The surface that this nanobody covered on ThiS, a thiamine biosynthesis protein from Actinomycetes, was a patch of largely nonpolar strand residues with an aspartate among them. It was bordered by loops that offered backbone groups for hydrogen bonding and, in places, positively charged arginines. All structures and binding effects described here were computed, and none was measured in an experiment.

Target sequence: MTSTVSVNGADRELAADATIAAIVDDIAGGSRGVAVAVDGVVLPRERWGSTVGELEPSAIDVLTAVQGG

Starting nanobody: EVQLLESGGGEVQPGGSLRLSCAASGFTLSNYYTSWYRQAPGKQREWVSTINVKGTTYYAESVKGRFTISRDNAKNTLYLQMSSLRAEDTAVYYCAALFPGKYELDAKYYWGQGTLVTVKP

Co-folded model of the target and the binder:
Amino acid sequence: MTSTVSVNGADRELAADATIAAIVDDIAGGSRGVAVAVDGVVLPRERWGSTVGELEPSAIDVLTAVQGG
Amino acid sequence: EVQLLESGGGEVQPGGSLRLSCAASGFTLSNYYTSWYRQAPGKQREWVSTINVKGTTYYAESVKGRFTISRDNAKNTLYLQMSSLRAEDTAVYYCAALFPGKYELDAKYYWGQGTLVTVKP
């Protein structure tokens, strides 16, 4: 089953067993210089094994060291 | 050097309003994930609100509908408009900017010094 989650402002269908790590890889192409926040709160890298089903996010922000200017 | 300086705290009656400001220097605020946190005496620091790079806002459930985060990019300043204040809002309020770690390092927050908000009976 999937749920609709806003990722960087765009709705995506994410499986309940999808991990934050997998989402980061899909969005950013890797984890170098990347931070993640779930519903406005930073999720440290050690927690990126958490799943969509566990976190029940409304929004995920995938952030890079340089966000544009 | 990176600095964040909060202001606007003070004493207010229940139901009152305050606007907090956070002046940033040494970096461009709008390029970073920026947040307000608060810490009441004897408690852990608690997330209040975030504005992301694109301007999307997020709020803790306990403040939703009462607080509004915003920023003024020309002034490089983050704001928290607080209304309908309650005793449980009493805390030192901190402005924070998230710097994603370079290479494989974890992100880290840079913090301001804090500004005290006291809601009196």

Residues are numbered sequentially along each chain, without an antibody numbering scheme. In the starting model, the binder's Tyr33, Asn52 and Tyr58 hydrogen-bonded to target Asp61, while its Trp47 and Thr50 bonded to the backbone of target Gly40. CDR3 reached target Arg32, Val42, Arg45, Thr64 and Ala65. Each mutant was compared with the parent, meaning the best design up to that point.

Tyr33Ser, in CDR1, made predicted binding far weaker. The tyrosine had rested against target Ala37, Gly40, Asp61 and Leu63, with a hydrogen bond to Asp61. The mutant could not be placed reliably on the target, probably because serine is too short to cover that surface or reach the carboxylate.

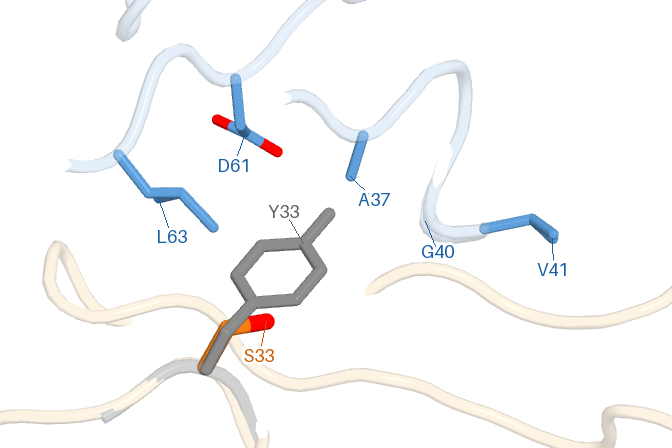
Tyr33Ser is overlaid on the parent's pose near target Ala37, Gly40, Asp61 and Leu63, with the old side chain gray, the new one orange and target residues blue. Throughout, dashed lines are the polar contacts of just the one model drawn; the discussion ignores those that don't recur across predictions.

Tyr103Asp, in CDR3, was predicted to be beneficial, and this mutant became the parent. Like tyrosine, aspartate lay against target Arg32 and kept a backbone-to-backbone hydrogen bond with target Gly33. It added a salt bridge to Arg32 and a backbone hydrogen bond to target Arg45, suggesting that an acid suited this basic edge.

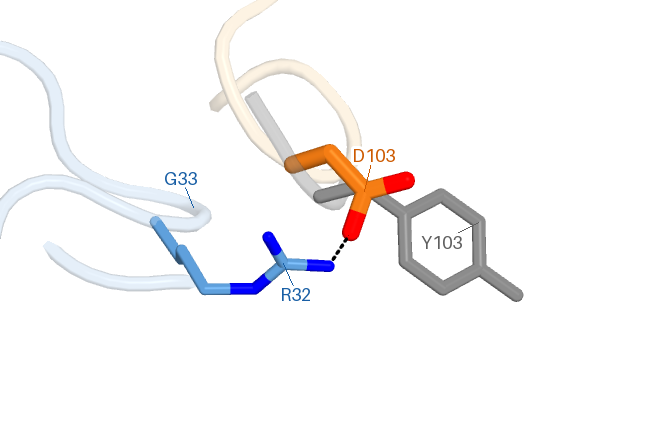
Tyr103Asp is shown with target Arg32 and Gly33.

With Phe27Tyr, in CDR1, the modelled interaction got weaker. Neither residue made a lasting contact with the target, so the contacts did not explain the loss.

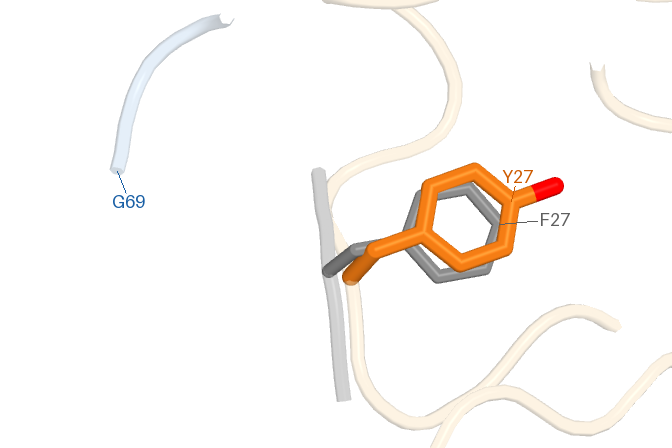
Phe27Tyr is shown with target Gly69.

Asn31Leu, also in CDR1, was predicted to be neutral and was not kept. Asparagine had no stable partner, whereas leucine touched target Val66. This added nonpolar contact at the periphery was apparently worth little.

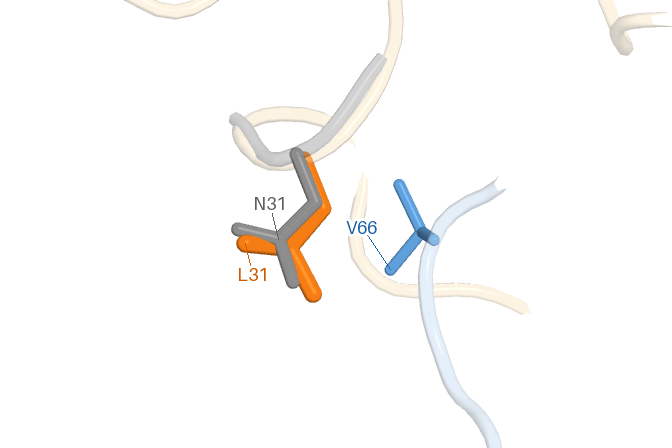
Asn31Leu is shown with target Val66.

Gly101Ser and Glu104Asp, made together in CDR3, were computed to be favorable, and both were carried forward. Gly101 had only grazed target Gly33, and serine extended that light touch to Val34 and Ala65. Asp104 preserved glutamate's hydrogen bond to target Ser31 and its salt bridge and backbone bond to target Arg45, but traded packing against Ser31 for a hydrogen bond to the backbone of target Arg32. Meanwhile, the binder's Asp103 lost its salt bridge. The shorter acid may have fitted this loop better, though neither substitution was tested alone.

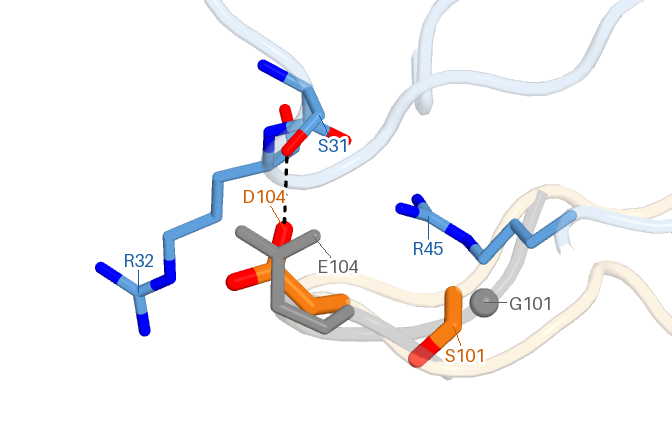
Glu104Asp and Gly101Ser are shown with target Ser31, Arg32 and Arg45.

Combining Tyr58Ile in CDR2 with Ser101Thr in CDR3 was expected to hurt severely. Tyr58 had lain across target Asp39, Gly40 and Ala59 and hydrogen-bonded to Asp61, while Ser101 had only brushed the target. No dependable binding arrangement emerged for the mutant. Loss of the tyrosine seemed the likelier cause, but the two effects could not be separated.

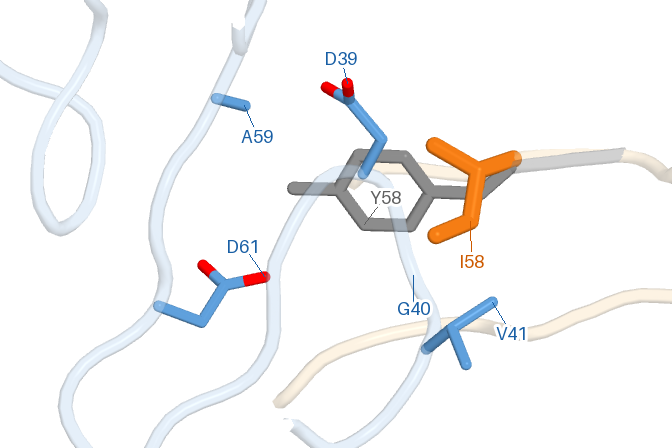
Tyr58Ile is overlaid on the parent's pose near target Asp39, Gly40, Ala59 and Asp61.

Tyr33Gln was predicted to be strongly deleterious. The model no longer settled on a clear complex, so the new contacts were unknown. Glutamine can donate hydrogen bonds, but its flexible, polar side chain was presumably a poor replacement for a ring that covered target Ala37 and Leu63 while presenting a hydroxyl to Asp61.

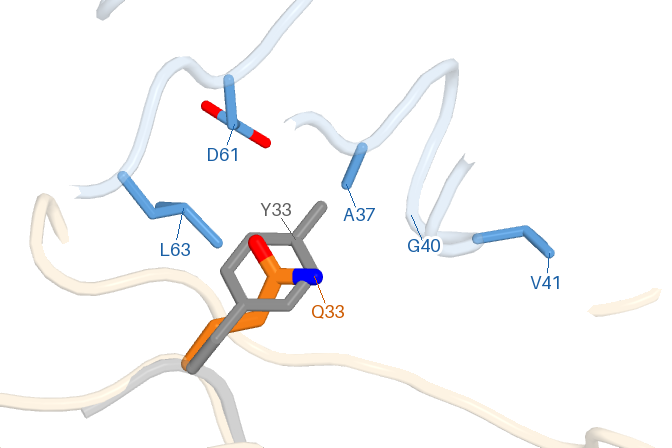
Tyr33Gln is overlaid on the parent's pose near target Ala37, Gly40, Asp61 and Leu63.

Predicted binding was stronger with Lys54Arg, in CDR2, which joined the parent. Lysine had hydrogen-bonded to the backbone of target Asn8. Arginine instead leaned on Asn8 and formed a salt bridge with target Asp61. Its longer reach and broad guanidinium group probably let it bring a complementary charge to an aspartate already surrounded by neutral donors.

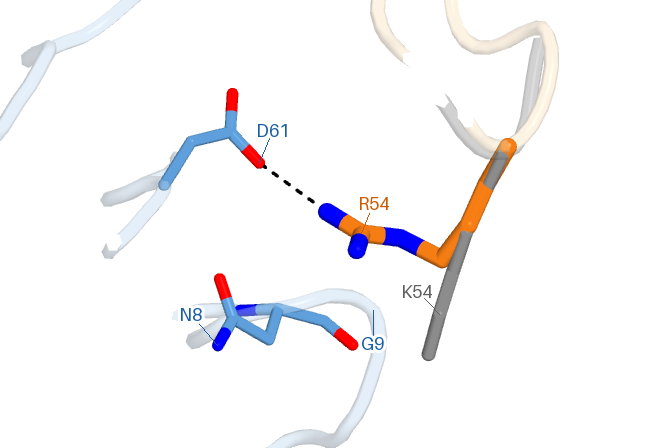
Lys54Arg is shown with target Asn8, Gly9 and Asp61.

Tyr58Lys was computed to be highly unfavorable. The tyrosine had covered target Asp39, Gly40 and Ala59 and bonded to Asp61, whereas the mutant's position on the target was uncertain. Despite the nearby aspartates, a positive charge apparently could not make up for the ring and its hydroxyl.

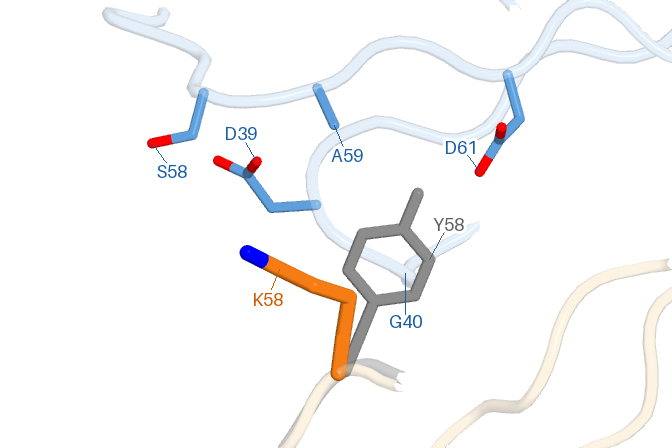
Tyr58Lys is overlaid on the parent's pose near target Asp39, Gly40, Ala59 and Asp61.

Tyr58Trp weakened the modelled interaction. Tryptophan still covered target Asp39, Gly40 and Ala59 but made no hydrogen bond to Asp61. A new bond from the binder's Tyr33 to the backbone of target Gly40 did not appear to compensate.

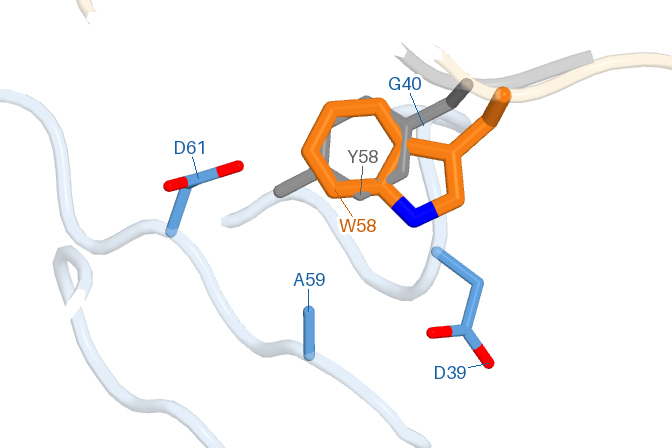
Tyr58Trp is shown with target Asp39, Gly40, Ala59 and Asp61.

Tyr32Phe, in CDR1, left predicted binding essentially unchanged, and the parent stayed as it was. Tyrosine had touched target Val66, and phenylalanine made no persistent contact, which suggested that this one was dispensable.

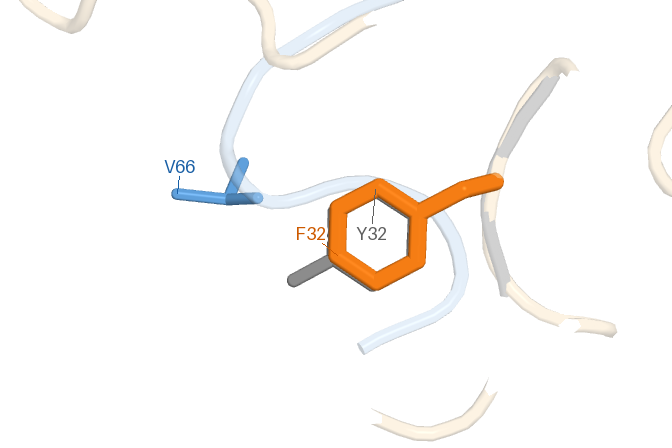
Tyr32Phe is shown with target Val66.

Tyr58His was expected to hurt. The smaller ring stayed against target Asp39 and Gly40 but lost Ala59 and the hydrogen bond to Asp61, while the binder's Arg54 picked up a contact with target Gly9. As with tryptophan, an aromatic ring seemed enough to preserve the binding arrangement, but not to match tyrosine.

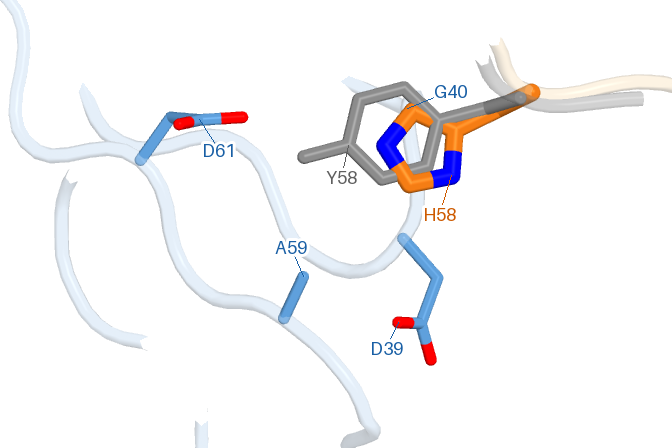
Tyr58His is shown with target Asp39, Gly40, Ala59 and Asp61.

For Tyr32Thr the computed effect was neutral, and the substitution was not retained. Contact with target Val66 disappeared, as it had with phenylalanine, so even the ring seemed unnecessary at this position.

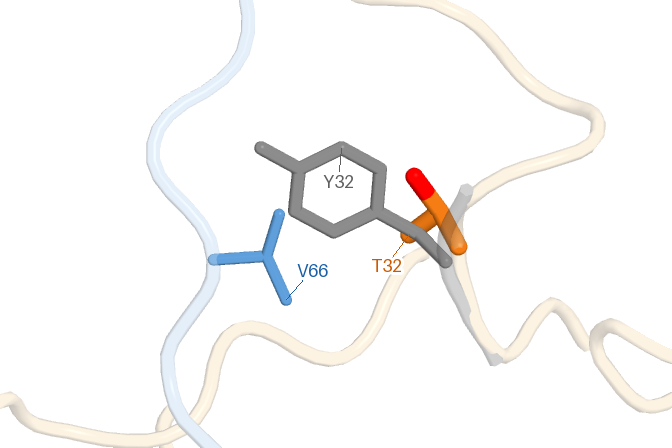
Tyr32Thr is shown with target Val66.

Tyr33Ala together with Asp103Thr gave much weaker predicted binding. The parent's Asp103 had made backbone hydrogen bonds to target Gly33 and Arg45, and their fate was unclear because the mutant yielded no trustworthy complex. Removing the ring that covered target Ala37 and Leu63 could account for the result, given the other Tyr33 mutants, although threonine may have contributed.

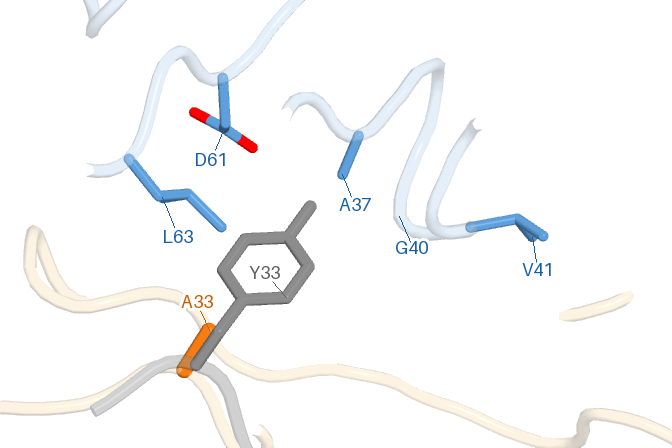
Tyr33Ala is overlaid on the parent's pose near target Ala37, Gly40, Asp61 and Leu63.

Pro100Val, in CDR3, was expected to help and was taken into the parent. Valine kept proline's contacts with target Ala35, Thr64 and Ala65 and exchanged Leu63 for Val34, while the binder's Asp104 lost its hydrogen bond to target Ser31. A branched hydrophobic side chain may have fitted this nonpolar patch better, or the loop may have benefited from losing proline's backbone constraint.

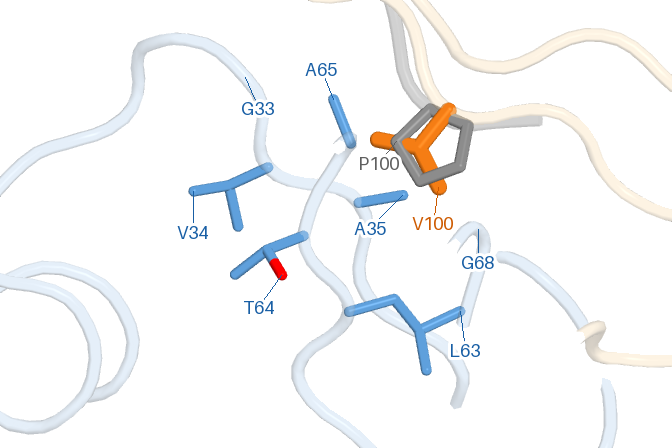
Pro100Val is shown with target Val34, Ala35, Leu63, Thr64 and Ala65.

Val100Trp with Ser101Gln was predicted to be neutral, so the pair was not adopted. Tryptophan kept valine's contacts, spread onto target Gly33 and Leu63, and hydrogen-bonded to the Gly33 backbone, while glutamine found no regular partner. The binder's Leu105 gained contact with target Arg32. However, its Asp103 and Asp104 lost their backbone bonds to target Gly33 and Arg45, respectively, and its Asp106 lost contact with target Pro44. Gains and losses along CDR3 plausibly cancelled out.

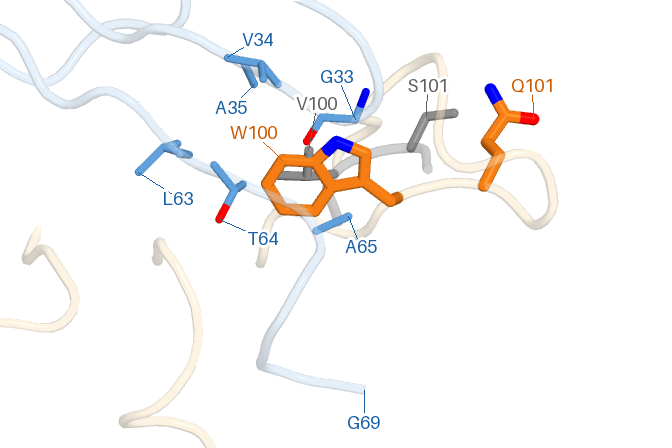
Val100Trp and Ser101Gln are shown with target Gly33, Val34, Ala35, Leu63, Thr64 and Ala65.

The best design overall carried Lys54Arg, Pro100Val, Gly101Ser, Tyr103Asp and Glu104Asp. Its predicted binding was far stronger than that of the starting nanobody, and its interface was modelled with confidence.

Final sequence: EVQLLESGGGEVQPGGSLRLSCAASGFTLSNYYTSWYRQAPGKQREWVSTINVRGTTYYAESVKGRFTISRDNAKNTLYLQMSSLRAEDTAVYYCAALFVSKDDLDAKYYWGQGTLVTVKP

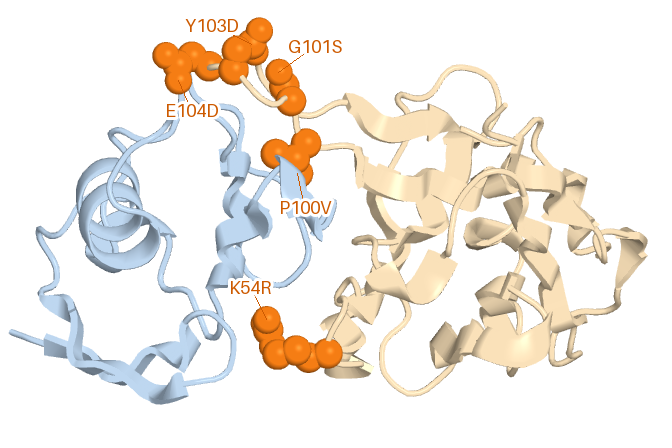
The whole final complex is shown with the target pale blue, the binder pale orange and the side chains that differ from the start as orange spheres.

Above all, the predictions favored a binder built around target Asp61 and Gly40. This meant tyrosines at binder positions 33 and 58, each supplying a ring for packing and a hydrogen bond to Asp61, with arginine at 54 adding a salt bridge. The binder's Trp47, Thr50 and Asn52 supported this core, and its Leu98 and Tyr109 covered target Val42, although none of these was varied.

In CDR3, the predictions favored valine at 100 against the nonpolar patch, aspartate at 103, and aspartate at 104 in combination with serine at 101. In the final model, binder residues 103 to 106 held target Gly33 and Arg45 mainly through hydrogen bonds involving backbone, so no particular salt bridge there appeared essential. Extra bulk at 100 and 101 brought no net gain, nor did contact with target Val66 from binder positions 31 or 32. The changes to avoid were tyrosine at 27 and, most of all, replacement of Tyr33 or Tyr58, especially by a side chain without an aromatic ring.